# Substitutions in a minibinder against restriction endonuclease subunit S

The target is restriction endonuclease subunit S from Bacillota, or possibly one domain of it.

Target sequence: MTDKTMPALRFRGFYDAWEQRKLDTIFKKIRNAFVGTATPYYVDRGHFYLESNNIKNGQINRDTEVFINDVFYNQQTDKLLHTGDIVMVQSGHVGHTAVIPSELNETAAHALIVFTNYKEATDPFFLNYQFQTYKAKRKLETITTGNTIKHILSSAMKEFFVDYPSFKEQKKLVHYSNNSTT

Starting binder sequence: NPKAERVAELKAIIKSLLKQIEYLQNQGFDSDEMDAKVDALVDLLLEAIDEAAQLEAEIAEDAARQ

Modelled complex:
Amino acid sequence: MTDKTMPALRFRGFYDAWEQRKLDTIFKKIRNAFVGTATPYYVDRGHFYLESNNIKNGQINRDTEVFINDVFYNQQTDKLLHTGDIVMVQSGHVGHTAVIPSELNETAAHALIVFTNYKEATDPFFLNYQFQTYKAKRKLETITTGNTIKHILSSAMKEFFVDYPSFKEQKKLVHYSNNSTT
Amino acid sequence: NPKAERVAELKAIIKSLLKQIEYLQNQGFDSDEMDAKVDALVDLLLEAIDEAAQLEAEIAEDAARQ
């Protein structure tokens, strides 16, 4: 198999070569989350604020939590995350991704690349699993820049190609991956 | 020291970019035009941060050789 994002077996009824699609044809918006100084707005109790250290192993990790006050949160209403959005770490340990679960709907985020507003039926976990593959990691390295602080430009992600089978096949591949120990 | 002078210049550029980004983000508009302007400034910011970090590491390495 020349594509590591492919399952070991092809499901019966799925024989066509997978289409390669640019991410900006799948998402209406690929944008930055809030960039700037947020620490003056941190509080002990408030709205959870999603940061890059909350993205681990392809999932949301809340071992550390930061909360923001109502004033700052209400300034973020045009930039809130929604269920099924994908976020990517943009700087430092770049390229780590997670799907936004329903419990984090309308969460504000810090300095991440946000993929939002799907243009067609897409399984977010299919795309998220694809980003975890060796093939995808190698492709992300080719667009990662910076000598000392690695970063990925959101503009580069608009031009990023992914394998994009039919929605039916996407769903089956997600179910297969969920039943795997790896 | 030319590296130190460039770092100071880059820190001023970073401060200016953060101020511009904060201004645009505080306008409260959900528009593609605003998102594109912010994204372009963030691109410049990330490049400036990386260059400053690289030069600071070189300055530290040069000092360690003294």

All structures and changes in binding described here are computational predictions, not experimental observations.

Step 1. The first substitution is Asp50 to Thr, in the binder's second helix. The aspartate rests against target Gly146 and hydrogen-bonds to the backbone of Asn147, Thr148 and Ile149 in the same target loop. The change is predicted to weaken binding, and the starting design is kept. The variant cannot be placed reliably on the target, so its contacts are unknown. A carboxylate can accept hydrogen bonds from several backbone NH groups at once, which a short, neutral threonine probably cannot match.

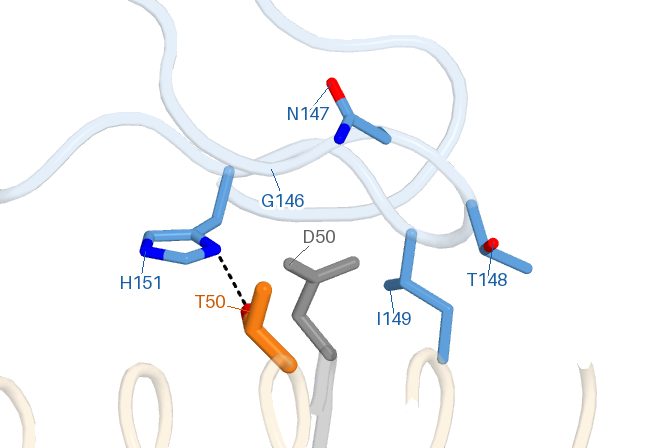
Binder Asp50 (gray) to Thr (orange), with target Gly146, Asn147, Thr148, Ile149 and His151 in blue. Each close-up shows one of several predicted models, with close polar atoms joined by dashes; the text counts only contacts that most of the models share.

Step 2. One turn along the helix, binder Gln54, which hydrogen-bonds to target Thr148, is changed to Glu. Predicted binding is about the same, and Gln54 stays. The glutamate touches and hydrogen-bonds to target Asn147 instead, while binder Asp39 gains a salt bridge to target Lys158. The new arrangement seems to be worth about as much as the old.

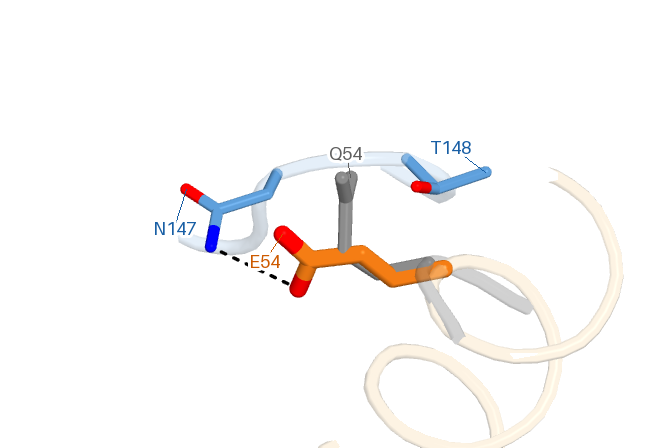
Binder Gln54 to Glu, beside target Asn147 and Thr148.

Step 3. Gly28 to Leu alters the loop between the binder's helices, where the glycine only grazes target Asp78. The variant comes out roughly level in the prediction and is set aside. Leucine finds no lasting partner on the target, although the salt bridge from binder Asp39 to target Lys158 appears again. A hydrophobic side chain presumably adds little when it has no surface to settle against.

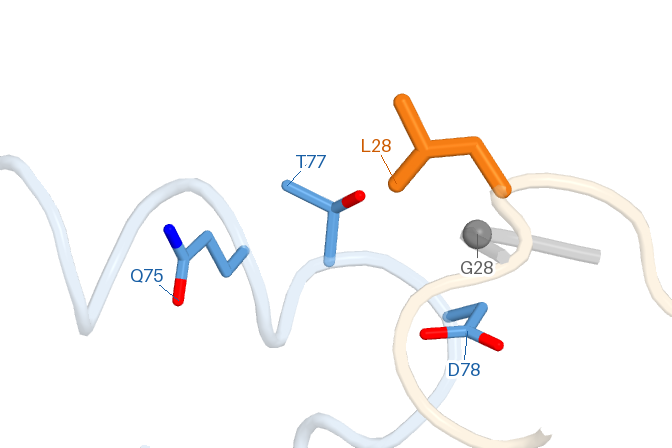
Binder Gly28 to Leu, with target Gln75, Thr77 and Asp78.

Step 4. Asp43 to Lys reverses a charge in the second helix, where the aspartate lies against target Leu153. The result is a large predicted gain, and this variant becomes the best design so far. Lysine keeps the contact with Leu153. In the first helix, binder Leu18 now meets target Val35 and Gly36, and binder Glu22 meets target Phe34, while binder Val42 in the second helix loses target Asn32. Lysine's long aliphatic stem may suit a leucine neighbor better than a carboxylate does. It may also ease repulsion within a very acidic helix, helping the binder to seat both helices.

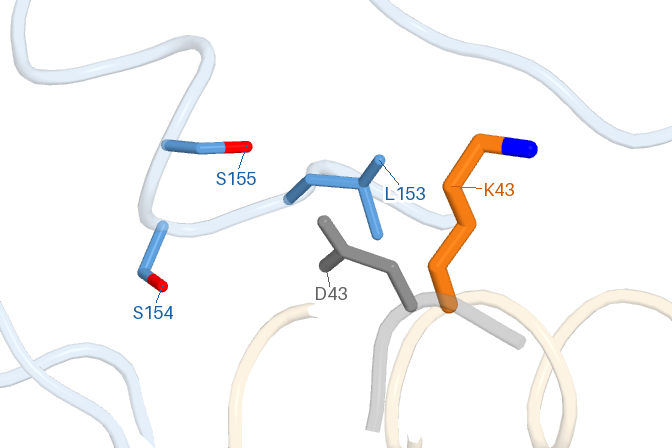
Binder Asp43 to Lys, near target Leu153, Ser154 and Ser155.

Step 5. With Lys43 in place, the next substitution is Ile49 to Gln, at a second-helix position in marginal contact with target Ile149. It is predicted to strengthen binding, so the best design so far now carries both Lys43 and Gln49. Glutamine makes equally little contact with the target, but binder Val42 regains target Asn32. The local contacts do not explain the gain; a polar residue may simply be better suited to the rim of the interface.

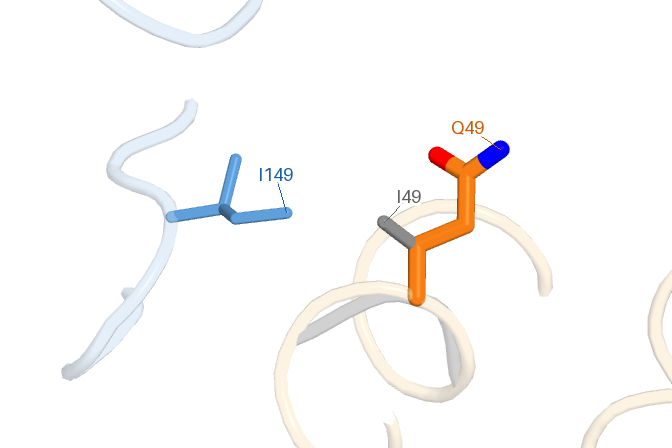
Binder Ile49 to Gln, next to target Ile149.

Step 6. Val42 to Phe enlarges a second-helix side chain that nestles against target Asn32 and Val35. This variant comes out far behind the best design so far in the prediction, and valine is retained. No dependable bound structure emerges from which to read new contacts. The likely cause is crowding, since a space that fits valine need not admit a rigid aromatic ring.

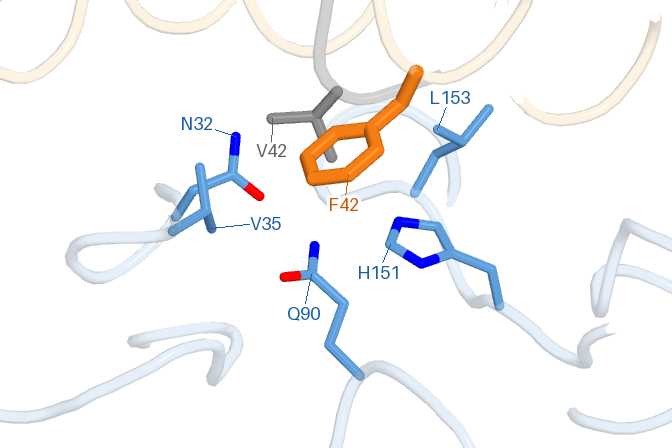
Binder Val42 to Phe, among target Asn32, Val35, Gln90, His151 and Leu153.

Step 7. Binder Asp39, also in the second helix, hydrogen-bonds to target Asn32 and Ser154 and forms a salt bridge with target Lys158. Changing Asp39 to Pro brings a large predicted loss and is not carried forward. Proline only brushes Asn32 and Ser154, and the binder shifts on the target. Binder Leu18 parts from target Val35, binder Val38 parts from target Asn32, and binder Asp30 loses its salt bridge to target Lys29. Proline has neither a polar side chain nor a backbone NH, so it probably distorts the helix as well as removing the local bonds.

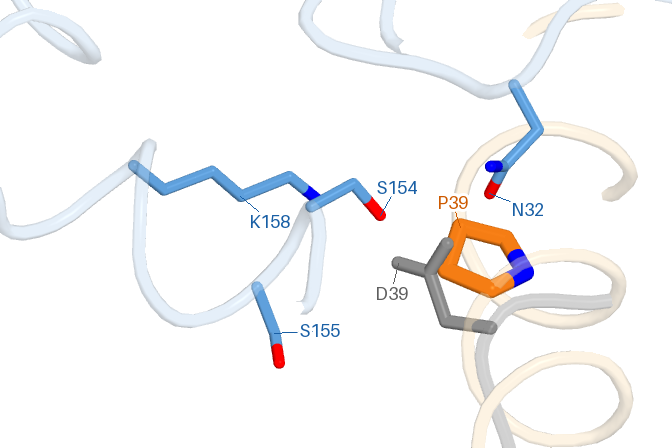
Binder Asp39 to Pro, with target Asn32, Ser154, Ser155 and Lys158.

Step 8. Asp35 to Tyr, near the start of the second helix, replaces a residue that lies against target Lys29 and pairs with its charge. The prediction shows little change, and Asp35 remains. Tyrosine leans on target Lys29 and Arg31. Binder Glu22 gains contact with target Gly36 and a hydrogen bond to the backbone of target Thr37, while binder Asp39 trades its bond to target Asn32 for one to the backbone of target Ser154. Packing is lost between binder Leu18 and target Val35, and between binder Gln25 and target Lys79. These gains and losses appear to cancel.

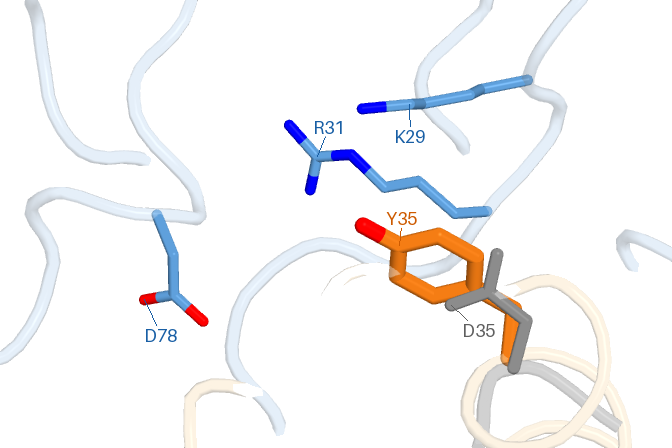
Binder Asp35 to Tyr, beside target Lys29, Arg31 and Asp78.

Step 9. Asp39 to Asn removes the charge but keeps the shape of the residue that links to target Asn32, Ser154 and Lys158. Predicted binding is essentially unchanged, so the aspartate stays. Asparagine preserves the hydrogen bonds to Asn32 and Ser154 but gives up the salt bridge. Binder Val38 and Val42 also lose their packing against target Asn32, and Val42 loses target Val35. Together with step 7, this suggests that hydrogen bonding and a regular helix matter more here than negative charge.

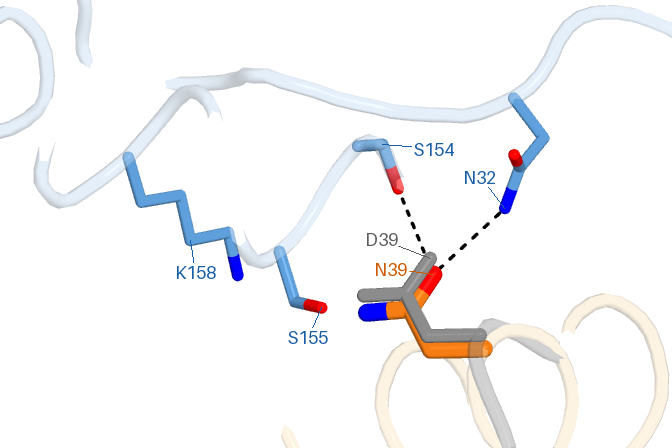
Binder Asp39 to Asn, with target Asn32, Ser154, Ser155 and Lys158.

Step 10. In the first helix, binder Gln25 is changed to Ile. The glutamine hydrogen-bonds to the backbone of target Ala33 and Val35, sits against target Phe34 and Lys79, and bonds to Lys79 through its own backbone. The substitution is predicted to weaken binding and is dropped. Isoleucine touches target Phe34, Val35 and Lys79 but makes none of the hydrogen bonds, and binder Leu18 loses contact with Val35. Hydrophobic contact apparently cannot replace an amide that satisfies the backbone of this target loop.

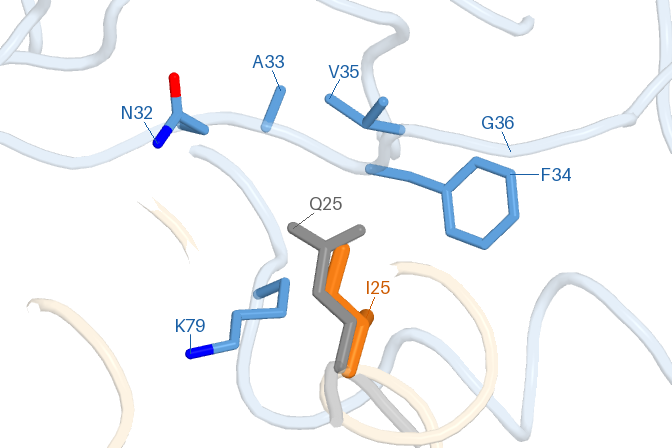
Binder Gln25 to Ile, with target Asn32 through Gly36 and Lys79.

Step 11. Gln49 to Trp puts a large aromatic residue where glutamine scarcely reaches target Ile149. The variant comes out behind in the prediction, and Gln49 is kept. Tryptophan does pack against Ile149, so the added contact does not account for the outcome. Both isoleucine and tryptophan trail glutamine here, which would fit a largely exposed position that prefers a polar side chain.

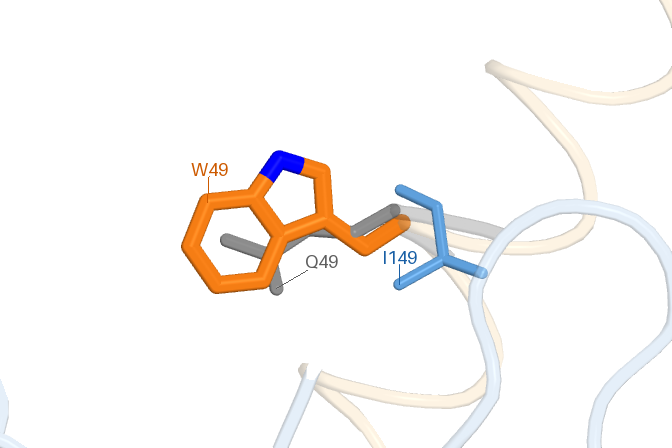
Binder Gln49 to Trp, next to target Ile149.

Step 12. Glu22 to Arg reverses the charge of a first-helix residue that rests on target Phe34. A predicted loss follows, leaving the best design so far unchanged. Arginine makes only glancing contact with Phe34. Although arginine can stack on aromatic rings, it does not seem to find that geometry here, and the reduced packing may explain the loss.

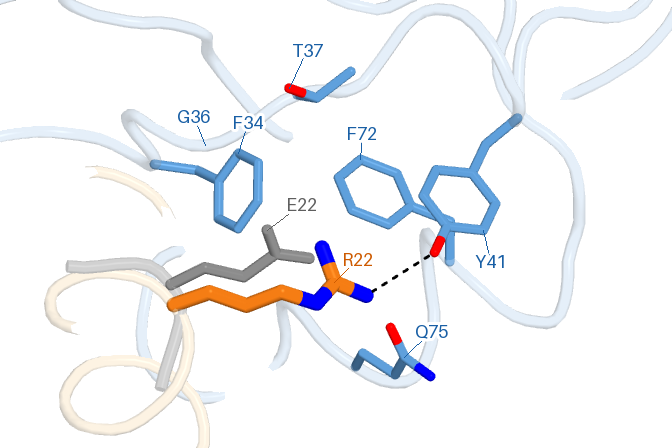
Binder Glu22 to Arg, with target Phe34, Gly36, Thr37, Tyr41, Phe72 and Gln75.

Step 13. Asp50 to Thr is tried again, now alongside Lys43 and Gln49. In this setting the aspartate touches target Gly146 and Asn147 and hydrogen-bonds to the backbone of target Asn147, Thr148 and Ile149. The substitution is predicted to weaken binding greatly and is not adopted. Threonine still touches Gly146 and forms a hydrogen bond to target His151, but the backbone bonds are gone, and binder Val38 loses target Asn32. The bond to histidine seems a poor exchange for the carboxylate's hold on the loop.

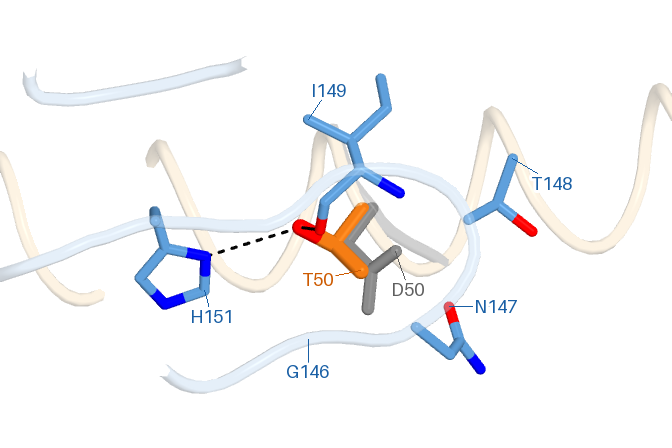
Binder Asp50 to Thr, beside target Gly146 through Ile149 and His151.

Step 14. Glu22 to Lys places a different positive side chain where glutamate contacts target Phe34. In the prediction it comes out behind the best design so far, and Glu22 stays. Lysine leaves Phe34 and only skims target Tyr41. As with arginine, the loss of packing on the ring is a plausible cause, though these variants cannot separate the effect of charge from that of shape.

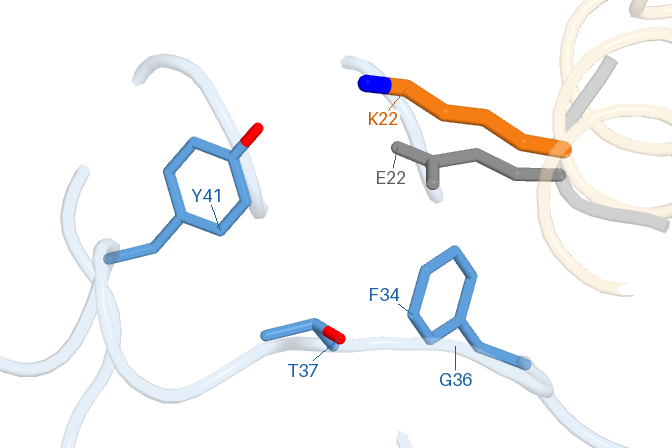
Binder Glu22 to Lys, near target Phe34, Gly36, Thr37 and Tyr41.

Step 15. Asp50 to Gly removes the side chain that engages the target loop from Gly146 to Ile149. The predicted loss is large, and the aspartate is retained. Glycine makes no persistent contact with the target, and binder Val38 again loses target Asn32. As with threonine, the missing bonds to the loop backbone are the likely cause, and glycine may also loosen the helix.

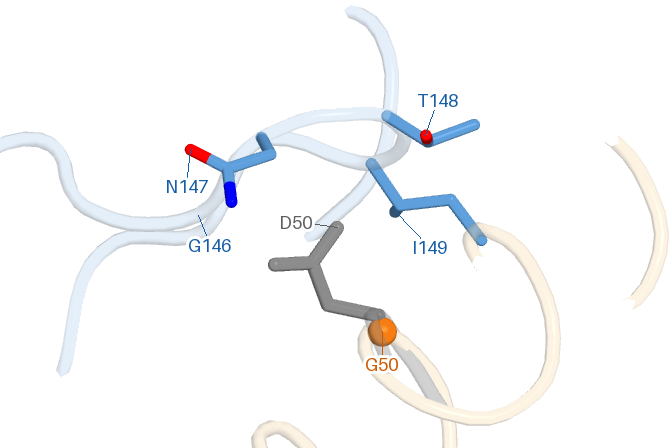
Binder Asp50 to Gly, with target Gly146, Asn147, Thr148 and Ile149.

The best design overall is the one from step 5, which carries Asp43 to Lys and Ile49 to Gln. It comes out far ahead of the starting design in the prediction, and its interface is modelled with confidence.

Final binder sequence: NPKAERVAELKAIIKSLLKQIEYLQNQGFDSDEMDAKVDALVKLLLEAQDEAAQLEAEIAEDAARQ

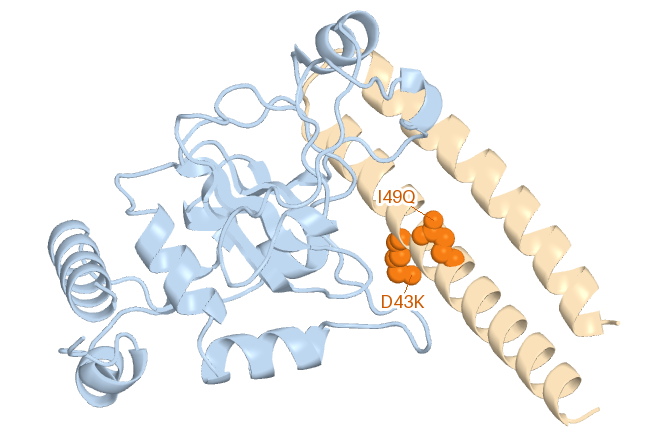
The final complex, with the target in pale blue, the binder in pale orange, and the substituted Lys43 and Gln49 side chains as orange spheres.

Against this target, the predictions favor a binder that offers polar side chains to the backbone of two loops. Binder Asp50 serves target Asn147 to Ile149, and binder Gln25 serves target Ala33 and Val35. Binder position 39 needs hydrogen bonds to target Asn32 and Ser154, which either Asp or Asn supplies. A compact valine is preferred at binder position 42, glutamate at 22 against target Phe34, lysine over aspartate at 43 beside target Leu153, and polar glutamine at the rim position 49. Other modelled contacts remain untested by substitution: binder Leu18 and Ile21 on target Val35, binder Leu46 on target Gln90 and His151, binder Ala53 on target Thr148 and Ile149, and salt bridges from binder Asp30 and Asp32 to target Lys29.

Binder positions 28, 35 and 54 each tolerate the one substitution tried, without a predicted gain. The predictions argue most strongly against Thr or Gly at 50, an aromatic ring at 42 and proline at 39. They also disfavor isoleucine at 25, a positive residue at 22 and a bulky hydrophobic residue at 49.